# Designing a nanobody against a Seongchinamella DUF4403 protein

The target is a DUF4403 family protein from Seongchinamella: MALLAGLCLTGAVYAAFTTTVPVSEQLAGDVAVSSFPVAVAVDEFKLLLTEPQVMFLDAERIGLGVRLQAYDHRPAEGIAVSETGRAMLSGRVAWDAGSREVVLHEPLLEQLVFDRENSVTRQFSGLLQAEWSQRVSKPIRSQLPPHPYLQPFRGNIADIRYDGRHISLVLVY

The starting binder is this nanobody, numbered sequentially along its chain: QVQLVESGGGLVQAEGSLRLSCLVSGDISNVRAIGWYRQAPGKQREFVARIFKGDWIEYADSVRGRFTISKDNSKKTLYLQMGSLQPEDTAVYYCRLRTDDDYWGQGTQVTVSS

Structure prediction before any mutation:
Amino acid sequence: MALLAGLCLTGAVYAAFTTTVPVSEQLAGDVAVSSFPVAVAVDEFKLLLTEPQVMFLDAERIGLGVRLQAYDHRPAEGIAVSETGRAMLSGRVAWDAGSREVVLHEPLLEQLVFDRENSVTRQFSGLLQAEWSQRVSKPIRSQLPPHPYLQPFRGNIADIRYDGRHISLVLVY
Amino acid sequence: QVQLVESGGGLVQAEGSLRLSCLVSGDISNVRAIGWYRQAPGKQREFVARIFKGDWIEYADSVRGRFTISKDNSKKTLYLQMGSLQPEDTAVYYCRLRTDDDYWGQGTQVTVSS
Repeated sequence: MALLAGLCLTGAVYAAFTTTVPVSEQLAGDVAVSSFPVAVAVDEFKLLLTEPQVMFLDAERIGLGVRLQAYDHRPAEGIAVSETGRAMLSGRVAWDAGSREVVLHEPLLEQLVFDRENSVTRQFSGLLQAEWSQRVSKPIRSQLPPHPYLQPFRGNIADIRYDGRHISLVLVY
Repeated sequence: QVQLVESGGGLVQAEGSLRLSCLVSGDISNVRAIGWYRQAPGKQREFVARIFKGDWIEYADSVRGRFTISKDNSKKTLYLQMGSLQPEDTAVYYCRLRTDDDYWGQGTQVTVSS
């Protein structure tokens, strides 16, 4: 009985401990900055993504807005073409505990706008929209941002949830 | 502390146009989003259009291409330009401002006759 009582007190201290850390819309964007810039090759063009902003769209979907620069840099032609704009994606955020990735399910390209409207930006827009259509709603996956704010929690994240007001990091110790 | 006053509602024929205004007063630091919602008789209030911090704009599918949201920061006014109006656009239109708190106006009636 005394040994069991001692184990119960110790067990209460070391029993499975679950807690949540709320992440606001602004904090989520600030944390996301550490994963940028991101460079992507799209057909003959390169796409540089910067300046992330997280937006809570509704009870199920989160938006991610980014600045973009699309450019074609081919020495053989001797002409560098660069155009800037912005894009917004949306999706249902989840956590893949096995791969330890943030997952955006049912992604939608909500907005794609170049700062200028010309034949080059229409070509870039067409190629990006075609590339997007090829995904056929394939989830977007990303490693957890390397931001110092997340470092104390990184190994203990069991789930990431979203309810329209906050992203919640579910931690198990 | 924040007040929202909608105006510009009224009766309009189908295919007509109408411009709504929302005057914002009070402390508007840390605005995260401002936008328009509507509620038709017997229906849930639904999203129409909004502007997020950073000037990102989102439209509901039912209004995309027909409605234009804009703001004038010097006048502290949010606008909704509604074009190609149809009877199903008949509703009370509400202005909503989101900071750390959530603010709603009292609404303005829009009625589209066939």

All structures and binding outcomes here are computed predictions, with no experimental measurements behind them.

1. Following Phe52→Glu in the binder's CDR2 loop, the complex with the target is predicted to be far less stable. In the starting design, Phe52 rests against the target's Met55 and Leu57, two hydrophobic residues on a strand. With glutamate there, the binder has no reliable placement, probably because a negative charge is costly to bury against these side chains. The starting design remains the parent, the sequence on which the next candidate is built.

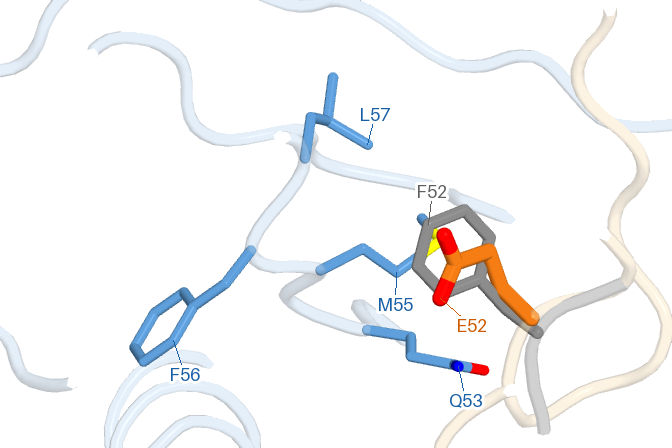
Phe52→Glu is overlaid on the parent's pose, with the old side chain in gray, the new one in orange and target residues Gln53, Met55, Phe56 and Leu57 in blue. In every panel, a dashed line is a polar contact in that particular model; only those that persist from model to model count as bonds in the text.

2. With Trp56→Ile introduced in CDR2, the binder's predicted affinity falls sharply. Trp56 hydrogen-bonds to the target's Gln53 and lies across its Met55, Gly65, Val66, Arg86, Ala87 and Met88. Isoleucine has neither the broad ring system nor the side-chain hydrogen-bond donor, which likely explains why no convincing complex emerges. Tryptophan stays.

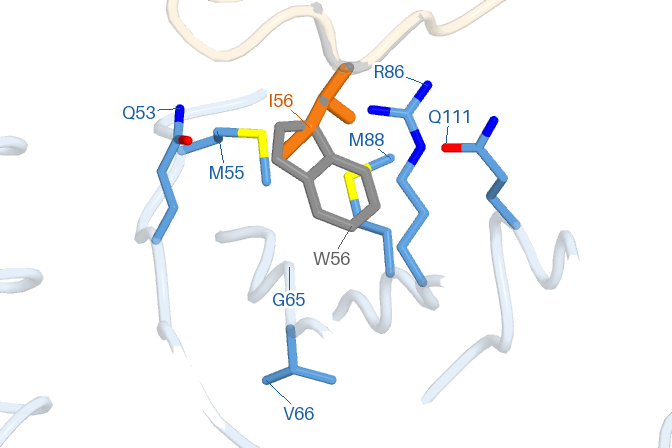
Trp56→Ile is overlaid on the parent's pose among target residues including Gln53, Met55, Arg86 and Met88.

3. The Arg98→Lys substitution in CDR3 reduces predicted affinity for the target. Arg98 forms a salt bridge with Glu25 on a target helix, and although lysine keeps the positive charge, the candidate's binding position becomes uncertain. Charge alone seems insufficient: arginine's reach and its flat, hydrogen-bonding guanidinium group may matter too. The parent is unchanged.

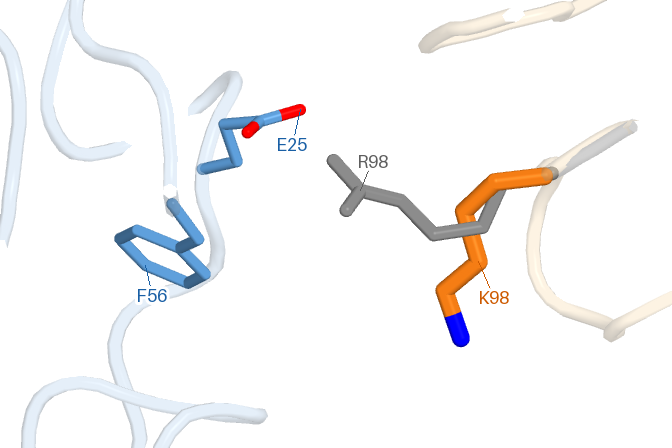
Arg98→Lys is overlaid on the parent's pose beside the target's Glu25 and Phe56.

4. Following Phe52→His, the modelled complex is more stable. Histidine keeps the contact with the target's Met55 but gives up the one with Leu57. Elsewhere, the binder's Tyr37 and Arg96 engage the target's Asp58, by packing and by a salt bridge respectively, and the binder's Ile57 gains a backbone hydrogen bond to the target's Gln111. A smaller, more polar ring may let the surrounding surfaces fit together better. This candidate becomes the parent.

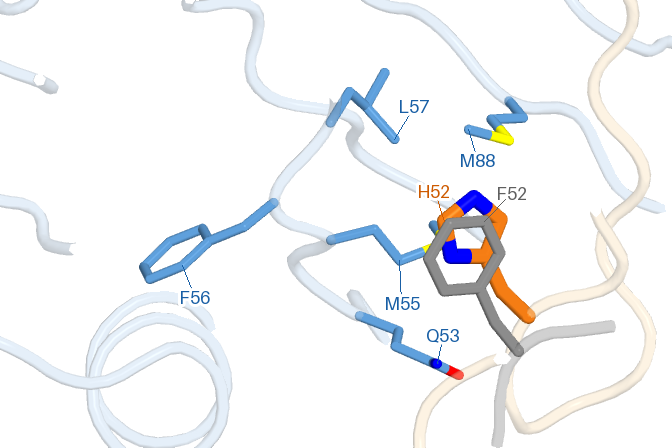
Phe52→His is shown with the target's Gln53, Met55, Phe56, Leu57 and Met88.

5. With Arg98→Trp introduced, the computed affinity falls. The parent's arginine both pairs with the target's Glu25 and hydrogen-bonds to the backbone of its Phe56, whereas the uncharged tryptophan finds no lasting partner, the likeliest cause of the decline. The binder's Tyr37 and Arg50 also let go of the target's Asp58, while Arg50 and His52 pick up the target's Leu57. Arg98 is retained.

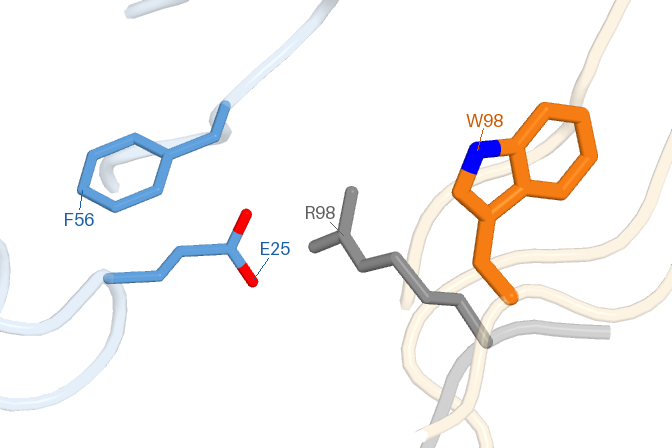
Arg98→Trp is shown beside the target's Glu25 and Phe56.

6. The double substitution His52→Tyr/Arg98→Lys greatly reduces predicted affinity. In the parent these positions touch the target's Met55, Glu25 and Phe56, but the candidate has no dependable bound structure. Lysine was already unfavorable alone in the starting design, and tyrosine may be too large for the histidine's place, though the pair does not isolate its effect. Neither is kept.

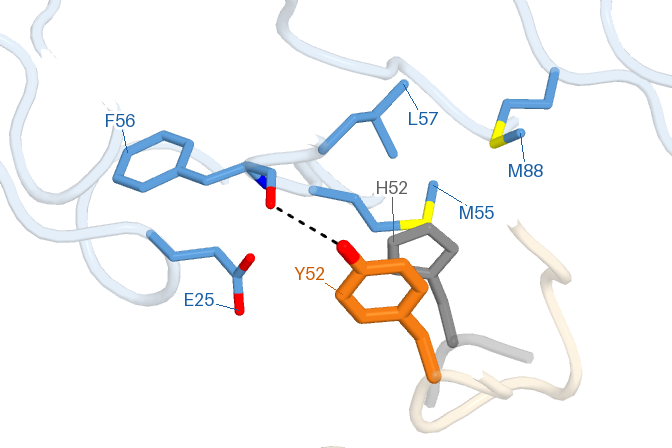
His52→Tyr is shown with the target's Glu25, Met55, Phe56, Leu57 and Met88.

7. Following His52→Val, the complex is predicted to be much less stable. Histidine sits against the target's Met55, while the valine candidate cannot be placed with any certainty. A hydrophobic side chain might seem a natural partner for methionine, but short, branched valine probably cannot reproduce the fit of a flat ring. The parent keeps His52.

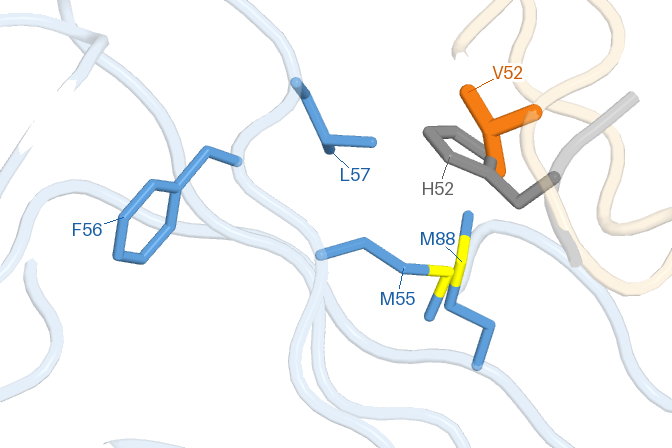
His52→Val is shown near the target's Met55, Phe56, Leu57 and Met88.

8. With Lys53→Pro introduced in CDR2, the expected affinity drops. The backbone hydrogen bond from this position to the target's Gln53 survives, and the binder's His52 even gains contact with the target's Leu57, so the contacts do not explain the loss. Proline restricts backbone geometry and may strain the loop. Lysine stays.

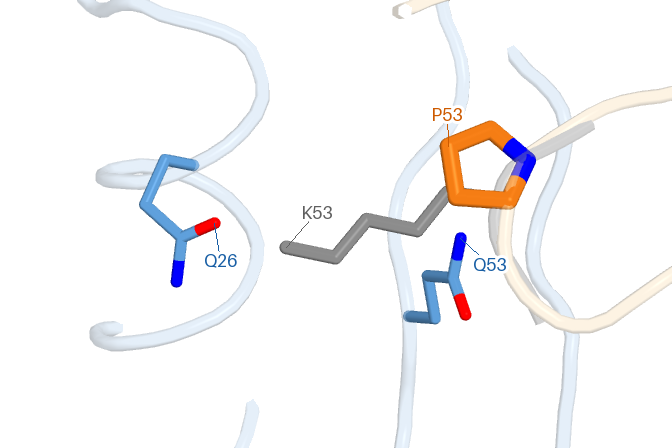
Lys53→Pro is shown with the target's Gln26 and Gln53.

9. The Tyr59→Phe substitution in CDR2 is roughly neutral for predicted affinity. Tyr59 only grazes the target's Glu110, and phenylalanine makes no consistent contact at all. The tyrosine hydroxyl appears to contribute little at this edge of the interface, and the parent stands.

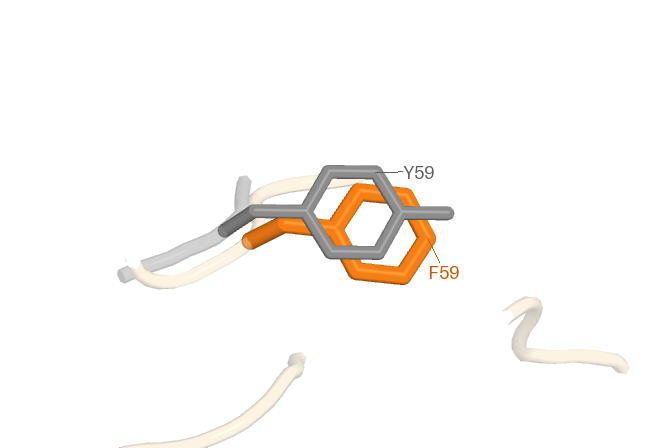
Tyr59→Phe is shown with no target residue close enough to be drawn.

10. Following Gly54→Lys/Ile57→Tyr, both in CDR2, the modelled complex is less stable. The two positions keep their backbone hydrogen bonds, to the target's Arg86 and Gln111 respectively, and the new side chains add packing against its Gln53 and Gln111. These contacts offer no reason for the decline. Glycine may allow a turn that lysine strains, but either substitution could be responsible, and both are dropped.

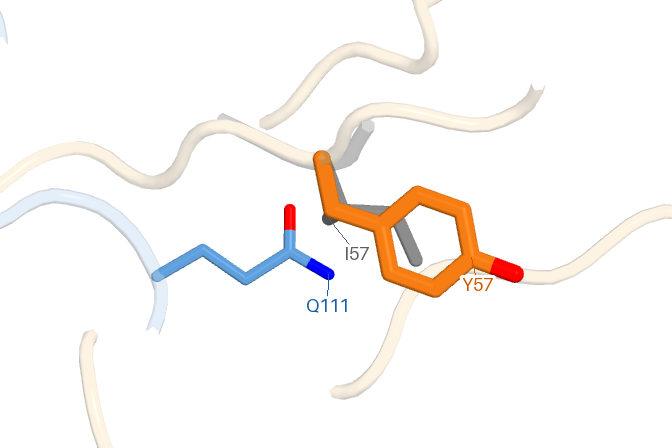
Ile57→Tyr is shown beside the target's Gln111.

11. With Glu58→Val introduced in CDR2, the predicted affinity holds about steady. Valine preserves packing against the target's Leu57 and removes a negative charge close to its Glu110. Meanwhile the binder's Tyr37 and Arg50 lose their hold on the target's Asp58, and Arg50 and His52 gain contacts with the target's Leu57. Gains and losses may cancel, and valine is not carried forward.

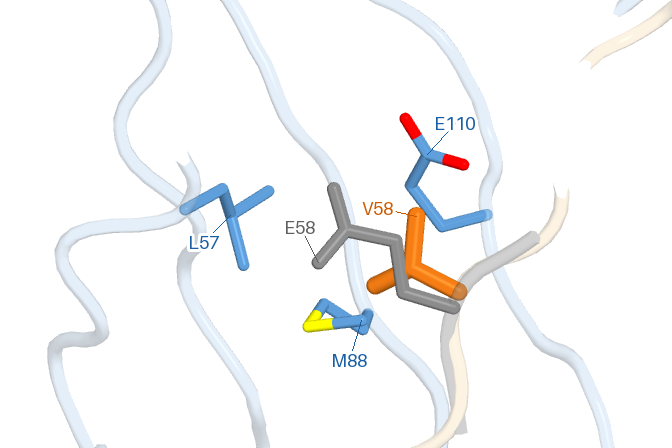
Glu58→Val is shown with the target's Leu57, Met88 and Glu110.

12. The Arg50→Gln substitution in CDR2 has little effect on computed affinity. A salt bridge to the target's Asp58 becomes a hydrogen bond, and the binder's Arg96 loses its own bridge to that aspartate. In exchange, the binder's Phe47 packs against the aspartate and its His52 reaches the target's Leu57. The binder's Glu58, no longer near the target's Glu110, hydrogen-bonds to the aspartate's backbone. This patch seems to accept several arrangements, and the parent keeps Arg50.

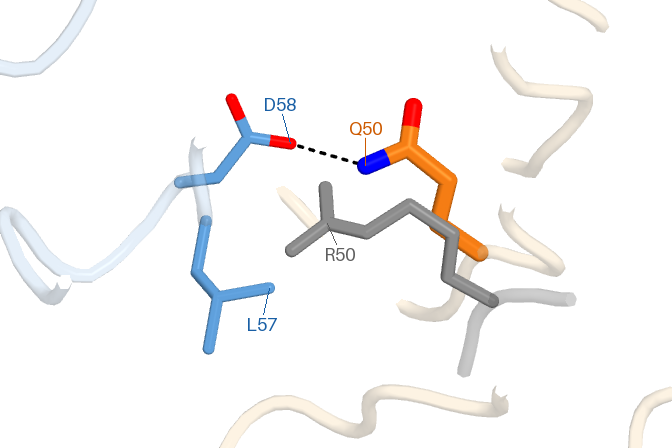
Arg50→Gln is shown beside the target's Leu57 and Asp58.

13. Following Ile57→Met, the complex is predicted to be about equally stable. Both residues hydrogen-bond to the target's Gln111 through the backbone, which is presumably why exchanging one aliphatic side chain for another matters so little. Isoleucine remains.

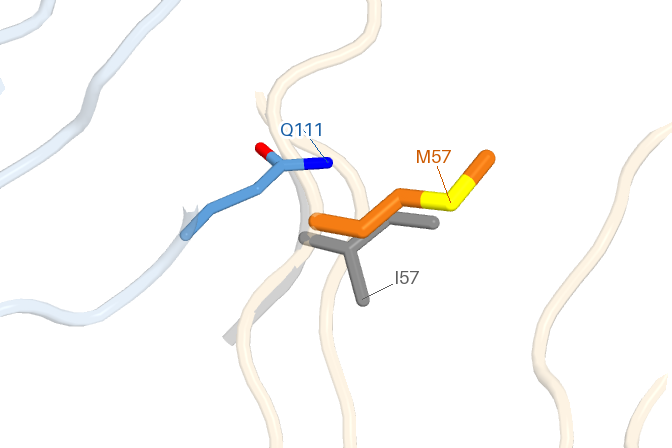
Ile57→Met is shown next to the target's Gln111.

14. With His52→Ile introduced, the predicted affinity falls steeply. The parent's ring contacts the target's Met55, but isoleucine leaves the binder without a well-defined bound position. It is larger than valine and branches at the same point near the backbone, suggesting that extra hydrophobic bulk does not make up for an unsuitable shape. Histidine is kept.

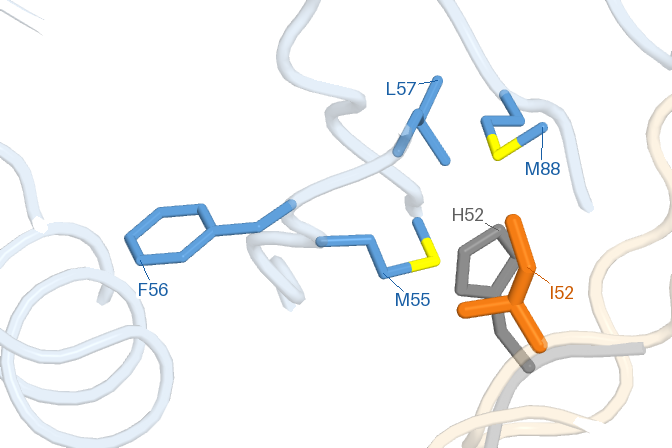
His52→Ile is shown with the target's Met55, Phe56, Leu57 and Met88.

15. The Arg32→Tyr substitution in CDR1 enhances predicted affinity. Arg32 only brushes the target's Glu25 despite their opposite charges, whereas tyrosine lies against both Glu25 and Gln26 on the target helix. A rigid ring plausibly covers this surface better than a flexible arginine does. The gain comes even though the binder's Trp56 loses its hydrogen bond to the target's Gln53 and its contact with Val66, and the binder's Glu58 eases off the target's Leu57. This candidate, carrying Tyr32 and His52, becomes the parent.

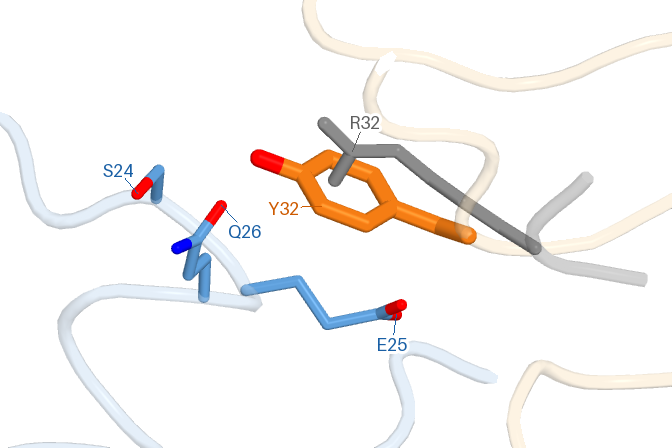
Arg32→Tyr is shown with the target's Ser24, Glu25 and Gln26.

16. Following Arg98→Asn, the modelled complex is far less stable. Asparagine is short and neutral, so it cannot replace arginine's salt bridge to the target's Glu25, and no trustworthy binding arrangement is found. Together with the lysine and tryptophan results, this suggests that the position needs both arginine's charge and its geometry. The parent is unchanged.

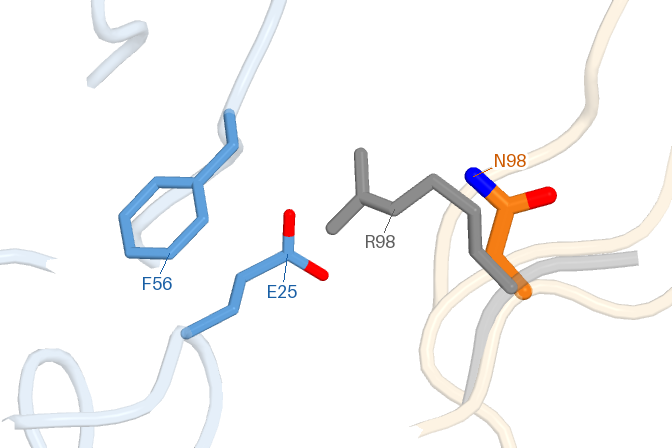
Arg98→Asn is shown beside the target's Glu25 and Phe56.

17. With Asn30→Tyr/Glu58→Met introduced, the predicted affinity rises. In CDR1, Asn30 hardly reaches the target's Gln26, while tyrosine settles against it. In CDR2, Glu58 only skims the target's Leu57, Met88 and Gln111, while methionine packs against Leu57 and Met88, a sensible setting for a long nonpolar side chain. The binder's Trp56 also regains its hydrogen bond to the target's Gln53. Both substitutions turn marginal contacts into packing, so neither can take sole credit, and both enter the parent.

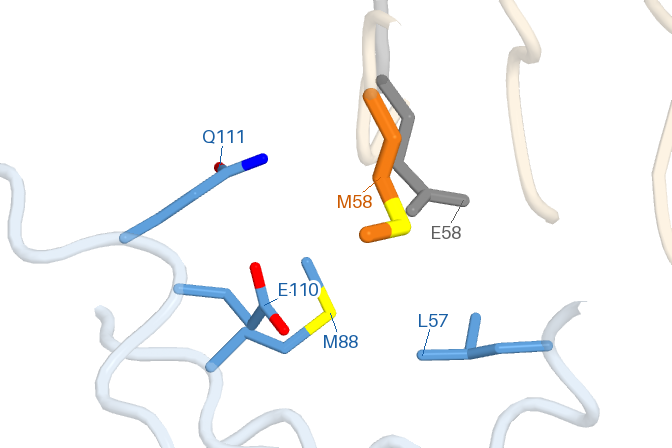
Glu58→Met is shown with the target's Leu57, Met88, Glu110 and Gln111.

18. The His52→Met substitution greatly reduces predicted affinity. Methionine touches more of the target than histidine does, adding Leu57 and Met88 to Met55. The binder's Trp56 also gains contact with the target's Gln111, and the binder's Arg50 hydrogen-bonds to the target's Leu57 backbone. Against this, the binder's Tyr37 and Arg50 release the target's Asp58, but the same loss was tolerated with Glu58→Val, so the contacts do not fully explain the drop. The result fits a preference for a ring at this position, and His52 stays.

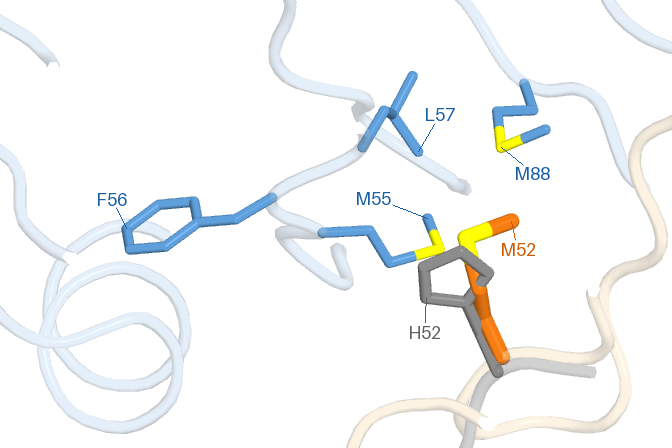
His52→Met is shown among the target's Met55, Phe56, Leu57 and Met88.

The best design is candidate 17, which carries Asn30→Tyr/Arg32→Tyr/Phe52→His/Glu58→Met. It is predicted to bind far better than the starting nanobody, and its interface is modelled with confidence.

Its sequence is: QVQLVESGGGLVQAEGSLRLSCLVSGDISYVYAIGWYRQAPGKQREFVARIHKGDWIMYADSVRGRFTISKDNSKKTLYLQMGSLQPEDTAVYYCRLRTDDDYWGQGTQVTVSS

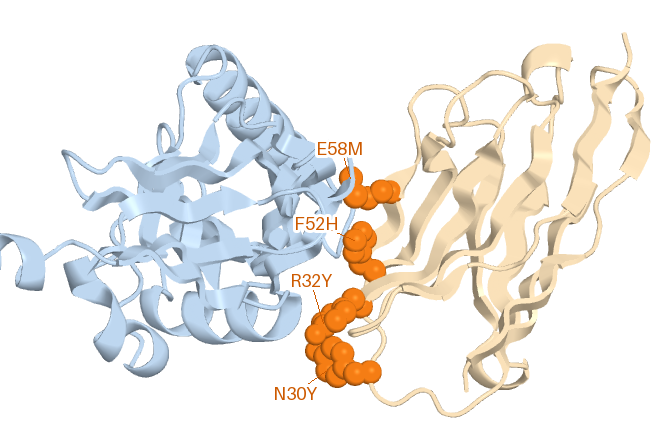
The whole final complex is shown with the target in pale blue, the binder in pale orange and the side chains that differ from the start as orange spheres.

The predictions favor a binder whose CDR2 lies along the target's strands and covers the hydrophobic patch of Met55, Leu57 and Met88. That means a broad tryptophan at binder position 56 and a compact ring at 52, where histidine does better than phenylalanine. Methionine at 58 suits the same patch, although its benefit is seen only together with Tyr30. Binder positions 53, 54, 55 and 57 secure the loop through backbone hydrogen bonds to the target's Gln53, Arg86 and Gln111.

At the target helix, the predictions favor arginine at binder position 98 to pair with the target's Glu25, tyrosine at 32 to cover Glu25 and Gln26, and possibly another tyrosine at 30. The binder's Tyr37 and Arg50 supply polar partners for the target's Asp58, but that region is more forgiving: glutamine at binder position 50 is about neutral, as are the conservative changes tried at 57 and 59.

The changes to avoid, according to these predictions, are acidic or aliphatic side chains at binder position 52, isoleucine in place of Trp56, proline at 53, the Lys54 and Tyr57 combination, and replacing Arg98, even with lysine. Extra contacts are not enough on their own, and they appear most useful where a side chain previously only skimmed the target.